# Designing a Minibinder Against a Rhodococcus Thioesterase

The target is a thioesterase from Rhodococcus.

Target sequence: MPRVTVTLHNHAPADASEHIRRHVPHYCALEAATGAWNRVLADTLDGFDPVTDIVVVNVNSNFSRELFTEEAQLDIEATRIGTTSVTLRAGIEQGGSLAADMSVTLVQVGDGRSAARPWSPEQIASLEALRSPLPIAD

Starting binder sequence: SEILDFILEKLREIEDDEDVQDIYDAVLDLKDEEEPSKEDLREILDQVYAYAQDNPGEFASGNFKNLNALLIIVSAISEYLFGNGSFSLSFKKN

Co-folded model of the target and the binder:
Amino acid sequence: MPRVTVTLHNHAPADASEHIRRHVPHYCALEAATGAWNRVLADTLDGFDPVTDIVVVNVNSNFSRELFTEEAQLDIEATRIGTTSVTLRAGIEQGGSLAADMSVTLVQVGDGRSAARPWSPEQIASLEALRSPLPIAD
Amino acid sequence: SEILDFILEKLREIEDDEDVQDIYDAVLDLKDEEEPSKEDLREILDQVYAYAQDNPGEFASGNFKNLNALLIIVSAISEYLFGNGSFSLSFKKN
């Protein structure tokens, strides 16, 4: 299960209050998670381009703690691997606490994005490497 | 209102069509009222959900701009209405 370290950011104006400048809105966290998913997929699947080779069919998120413009850890896990789809989960941790839990369901598409394309056996094997071996029980 | 101005900015990033323009006009009308109600924002959210369901071809991965704009709008309204919590956005597969 890959772990990606990022510095979270926002788009606050330079003259905003200190809290506004430090706070990371939920959509900024989603942008960071999307970047991490795409990088993980590109690194994991040989010759794969996340910009052209997938479409997003579902996004779910749960935000439980405020996020700040500081370092965060994004843990990327494959939670379901279908014939043409994969569900990835990103756990966003900051300061040693889980702050957000996001998942995306992606479908591989063929040329022209006209139809879903099944994963190859090699792609399945690569995606299985993204599964969490056994989570620590809470 | 900052939330309405933000939504208008993000709607402008989506390619023009009649359904997007209708949402944009609805938000613009709310801007003439100094503060949107929770009901007003929920109605905008419902329109965005309906647009996503009706326009799945616009969200192929090569056009992340439209997907990002919709996700950002949904996320911003959800945070404004509920603070911490959950949201879900689904698109039809083509």

All complexes described here are modelled, so structures and binding outcomes alike are predictions rather than measurements.

## The binder's strand and its surroundings

The starting sequence is the first working design. With F91V, predicted binding suffers. In the binder's strand, F91 pairs its backbone with target V57 and packs against that residue. The variant cannot be placed reliably, but valine is probably too short to replace the ring.

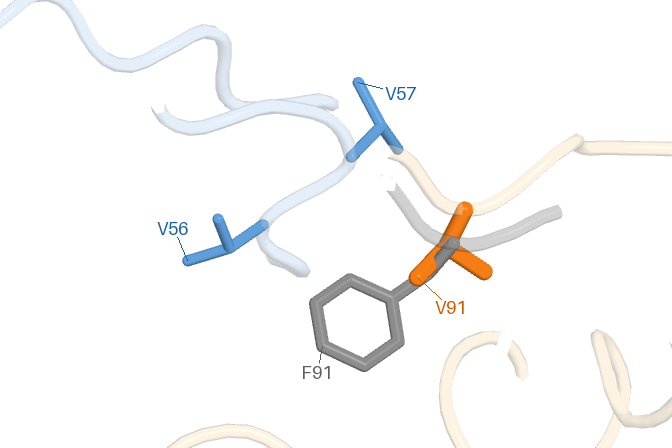
F91V is shown near target V56 and V57, with the old side chain gray, the new one orange and target residues blue. Each close-up shows one of several predicted models, with close polar atoms joined by dashes; some don't hold up in repeat predictions, and the text doesn't count them.

When F87S is present, the binder's hold is expected to loosen. Earlier in the strand, F87 rests against target S61 and shares a backbone hydrogen bond with it. Serine gives no dependable pose, perhaps because it removes so much nonpolar surface.

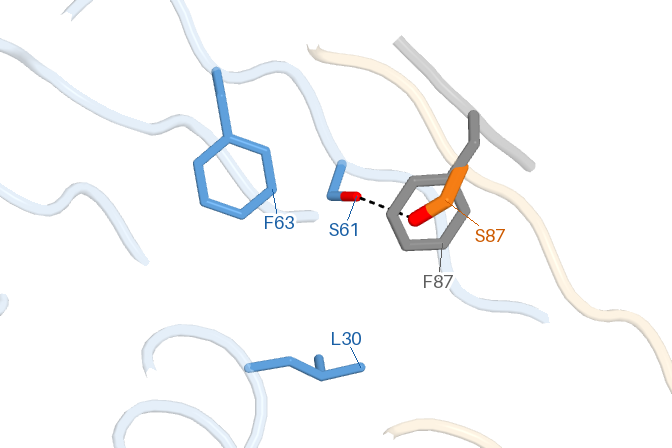
F87S appears with target L30, S61 and F63.

The F91E mutation severely compromises predicted affinity. The new arrangement is uncertain, but replacing the ring beside target V57 with a carboxylate plausibly puts a charge where water cannot easily reach it.

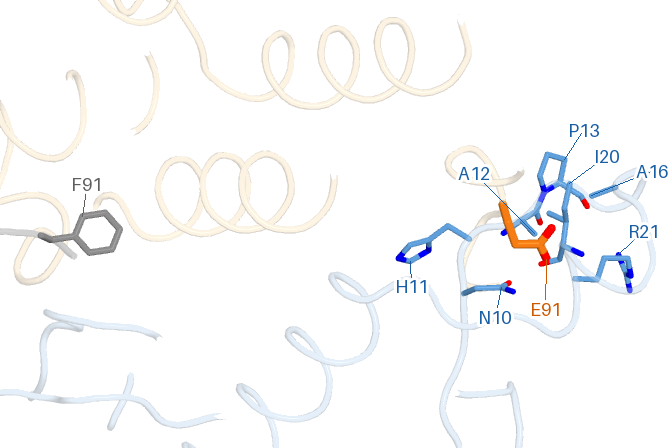
F91E is overlaid on the earlier pose, with target residues including N10, H11, I20 and R21.

With L67H in place, the modelled binder falls far short of the working design. L67, in the binder's fourth helix, lies against target V56. Histidine's contacts are unresolved, though its polar ring seems a poor partner for valine.

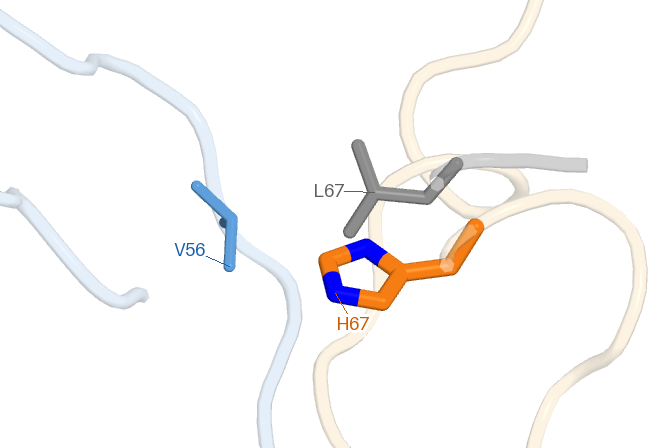
L67H is drawn beside target V56.

Prediction places F87L/N94D below the working design. The pair changes the ring that meets target S61 and the binder's last residue, which has no stable contact. Losing the ring is the likelier cause, but the pose is uncertain and the effects are not separated.

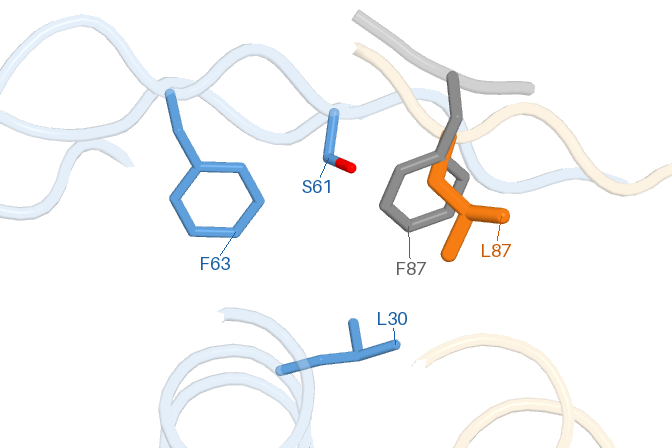
F87L appears with target L30, S61 and F63.

In the case of G85L, computed binding declines. G85, in the loop before the binder's strand, makes a backbone hydrogen bond with target F63. No clear pose emerges with leucine, and the loop may need glycine's small size or flexibility.

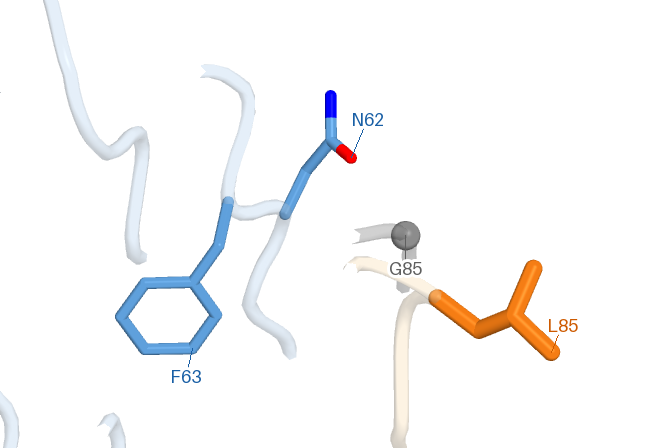
G85L is shown near target N62 and F63.

## The fourth helix and the neighbouring strand

Provided A76E/S90T is present, the binder's hold is predicted to tighten greatly. In the helix, A76 has no stable contact, whereas the longer E76 reaches target Y27. In the strand, T90 keeps serine's hydrogen bond to target N58, and its branched shape may favor the extended backbone.

Elsewhere, binder F64 gains packing against target W37 and L41, and binder N68 against target E31. Binder S75 loses its contacts with target Y27, and binder E79 its bond to the backbone of target H26. The helix may be settling differently, though neither mutation can take sole credit. Both enter the working design.

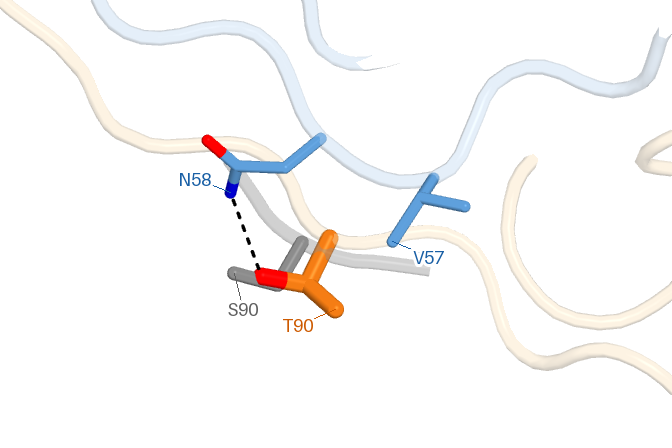
S90T is drawn with target V57 and N58.

The I72F/S88H pair sharply reduces predicted affinity. In the helix, I72 fits against target Y27, L30 and E31, while F72 misses L30. In the strand, H88 leans on target N60 without serine's hydrogen bond. Binder S75 regains target Y27 and binder E79 bonds to target H23, but the recent packing by binder F64 and N68 disappears, apparently a poor exchange.

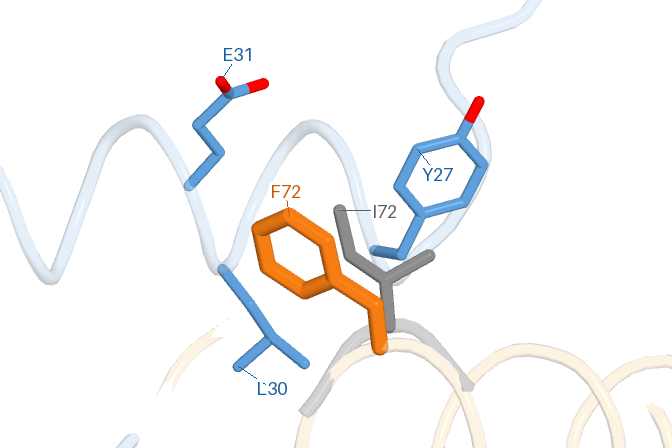
I72F appears with target Y27, L30 and E31.

With L71W in place, the binder is predicted to badly underperform the working design. Its helix residue L71 nestles against target L30 and V59. The variant has no trustworthy pose, and tryptophan is probably too large for this hydrophobic site.

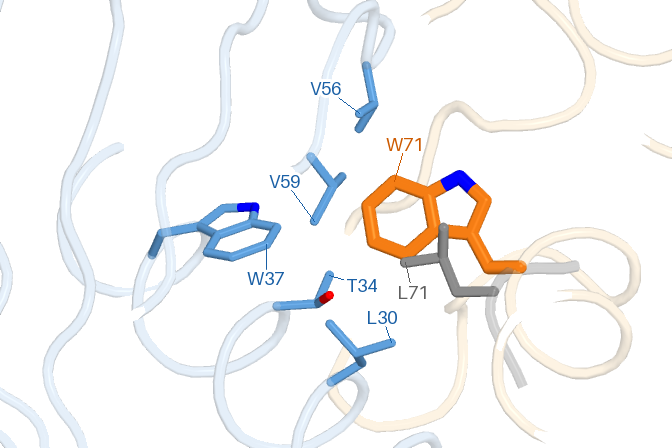
L71W is shown among target L30, T34, W37, V56 and V59.

Modelling puts L71I far below the working design. Isoleucine matches leucine in size but branches nearer the backbone. Although its placement is unresolved, the result suggests that target L30 and V59 select for shape as well as hydrophobicity.

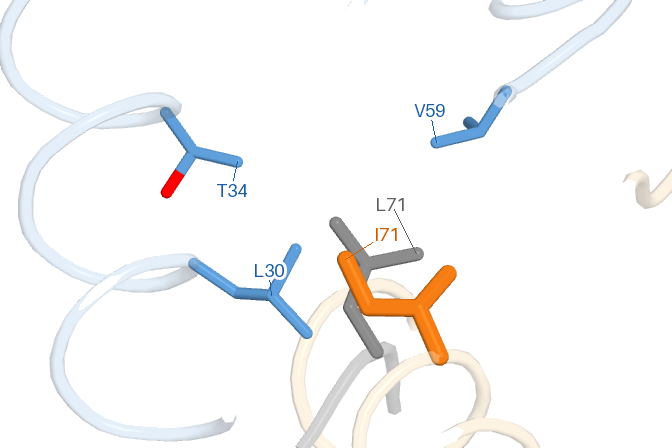
L71I is drawn near target L30, T34 and V59.

With K10T/S75F, predicted binding suffers heavily. K10, in the binder's first helix, only grazes target E31, and S75, in the fourth, lightly meets target L30 and F63. Phenylalanine may crowd the interface, but without a reliable pose or separate variants the cause remains open.

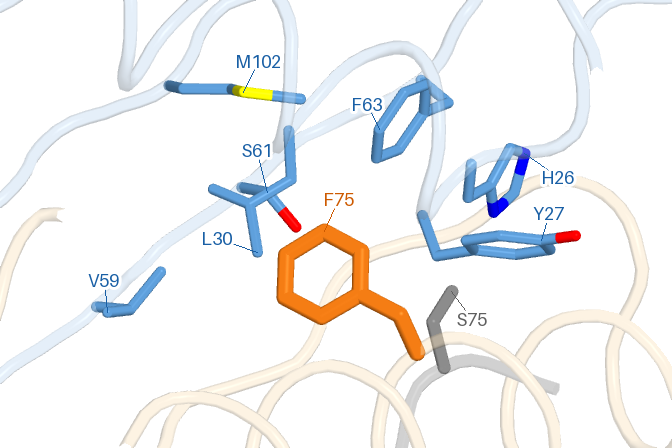
S75F appears with target residues including H26, Y27, L30 and F63.

## The strand and the interface loops

When L89Y is present, the binder's grip is expected to loosen considerably. Strand residue L89 bonds through its backbone to target N58 and V59. Tyrosine leaves the complex poorly defined, possibly because its larger, hydroxyl-bearing ring cannot fit while the strands stay paired.

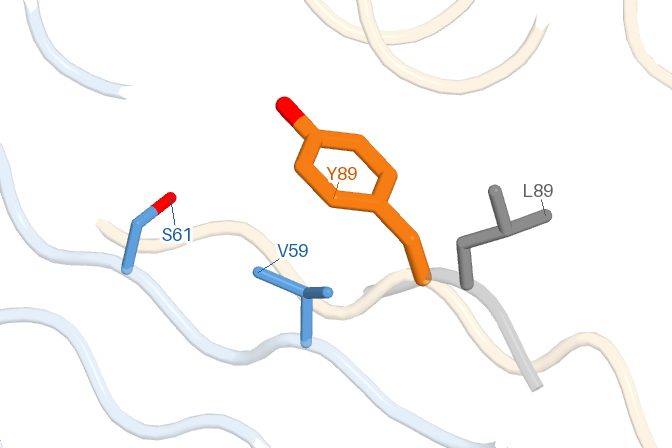
L89Y is shown beside target V59 and S61.

The N63H/K93N pair compromises predicted affinity. Both lie in binder loops: H63 loses a faint contact with target N38, while N93 brushes target V55 and V57, where lysine has no stable contact in the working design. Binder E79 and G85 also gain contacts with target H26. These changes do not explain the decline.

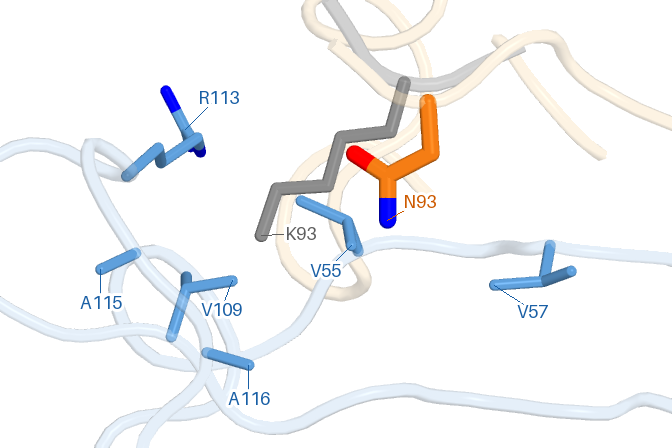
K93N is drawn with target residues including V55, V57 and R113.

Carrying G85Y, the modelled binder trails the working design by a wide margin. Binder G85 now only skims target F63, and the tyrosine variant cannot be positioned with confidence. As with leucine, the loop seems not to accommodate bulk here.

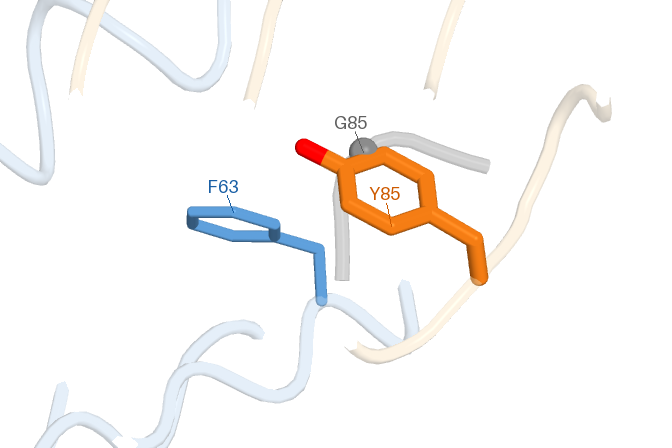
G85Y is overlaid on the earlier pose beside target F63.

Computation ranks S86W far below the working design. In the same loop, S86 forms hydrogen bonds to target N62 and the backbone of target F63. Tryptophan's placement is unclear, but it lacks the small hydroxyl that probably secures this loop.

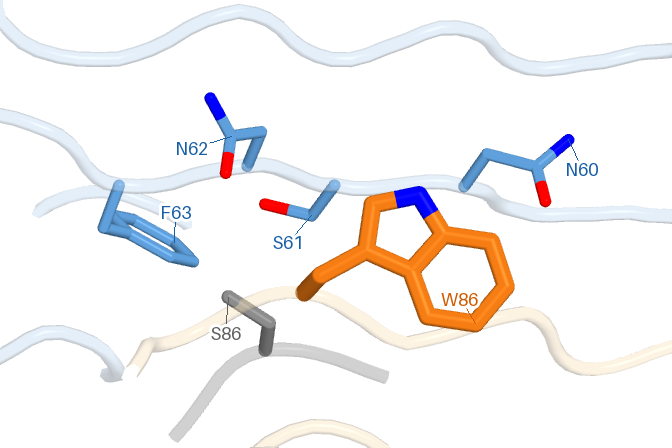
S86W appears with target N60, S61, N62 and F63.

In the case of S88N, predicted binding improves. Strand residue S88 bonds to target N60, whereas N88 packs against N60 and bonds to target N58. The longer amide appears to engage both neighbours on this polar face. Binder G57 also gains a backbone hydrogen bond with target V56. S88N joins the working design.

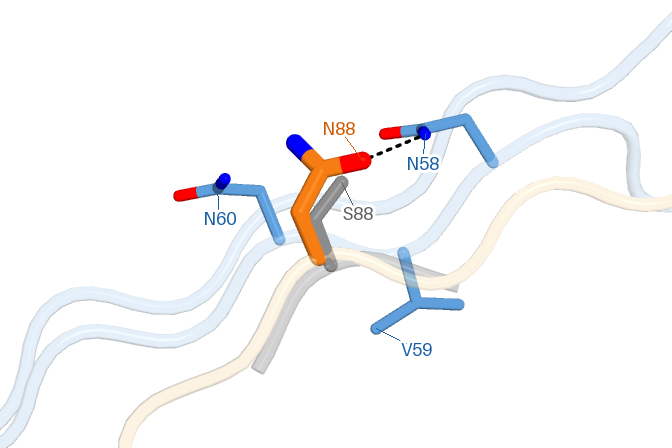
S88N is shown with target N58, V59 and N60.

## The helix face and the ends of the strand

Provided L71A/N94S is present, the binder's hold is predicted to weaken greatly. Helix residue A71 scarcely reaches target L30 and loses target V59, while terminal S94 makes only glancing contact with target V55, R113 and S114. Given the other results at binder position 71, lost leucine packing is the likelier cause.

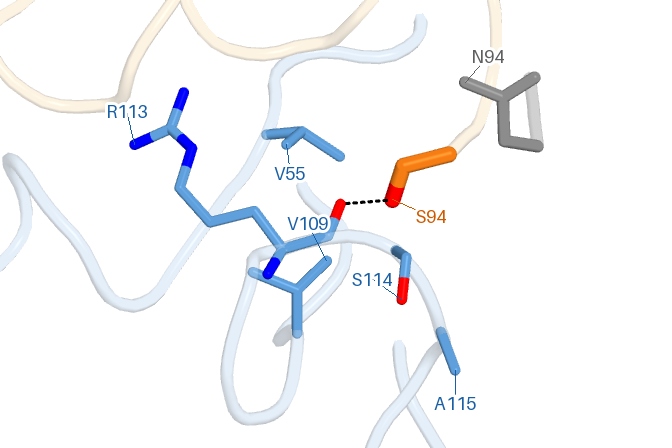
N94S is drawn near target V55, V109, R113, S114 and A115.

The L71T/S86H pair strongly compromises computed affinity. Binder T71 retains target V59 but loses L30, and binder H86 gives up the hydrogen bond to the backbone of target F63. Binder N68 and I72 also lose contact with target T34 and E31, respectively. Both helix and loop may contribute.

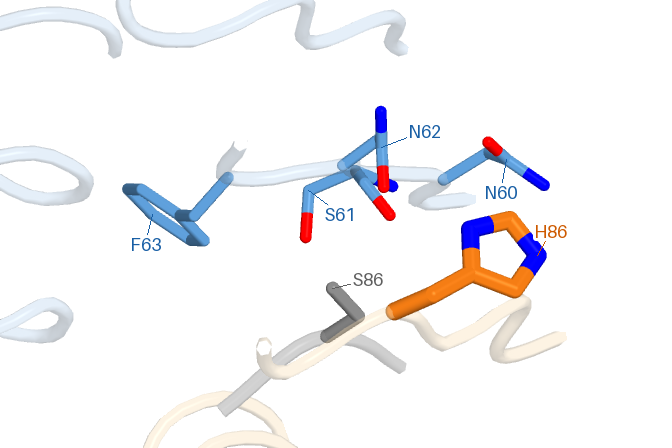
S86H appears with target N60, S61, N62 and F63.

With F91I in place, the binder is predicted to fall far behind the working design. Isoleucine preserves the strand's packing against target V56 and V57 and its backbone bond to V57, so the local contacts do not explain the loss. Elsewhere, binder A60 gains target V55, but binder G57 loses its bond to target V56 and binder F64 leaves target T34. The aromatic ring may help position this nearby loop.

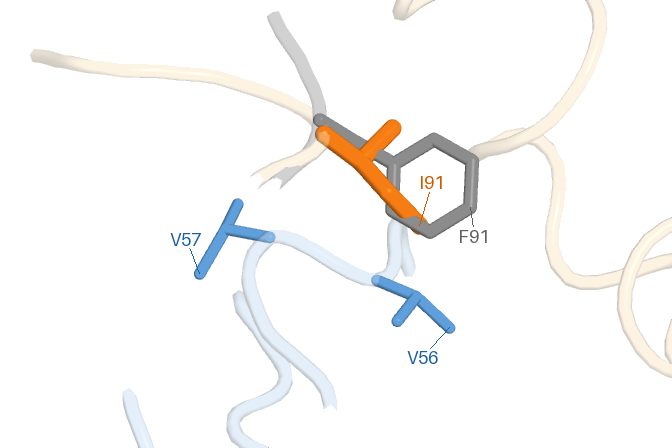
F91I is shown beside target V56 and V57.

## The whole interface

The best design overall carries A76E/S88N/T90 in place of the original three residues, that is, A76E/S88N/S90T. It is predicted to bind far better than the start, through a confidently modelled interface.

Final binder sequence: SEILDFILEKLREIEDDEDVQDIYDAVLDLKDEEEPSKEDLREILDQVYAYAQDNPGEFASGNFKNLNALLIIVSEISEYLFGNGSFNLTFKKN

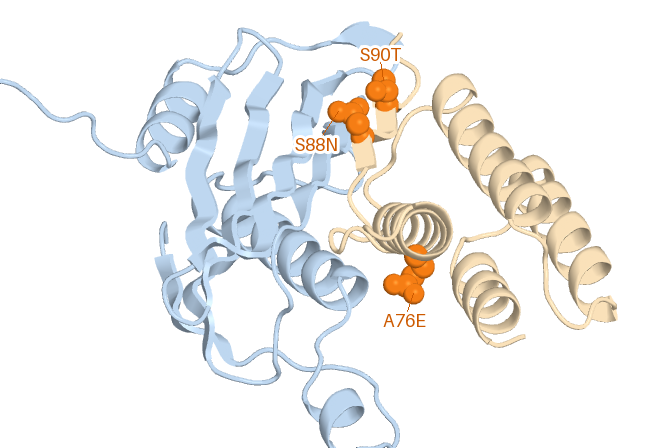
The final complex shows the target in pale blue and the binder in pale orange, with side chains that differ from the start as orange spheres.

The predictions favor a binder strand whose positions 87, 89 and 91 pair with the backbones of target S61, V59 and V57. Phenylalanine is preferred at 87 and 91, and leucine at 89. Between them, modest polar side chains suit target N58 and N60: asparagine at binder 88, and threonine at 90, which is supported only together with E76.

Alongside the strand, the models favor hydrophobic helix residues, with binder L67 against target V56 and V59, binder L71 against target L30 and V59, and binder I72 joining E76 against target Y27. Binder loop residues F59 and F64 cover target L41 and W37, respectively, although no variant tests them.

The changes to avoid, according to the predictions, are reshaping binder L71, placing polar or charged groups at the hydrophobic positions, trading the strand's phenylalanines for aliphatic residues, and adding bulk at binder G85 or S86.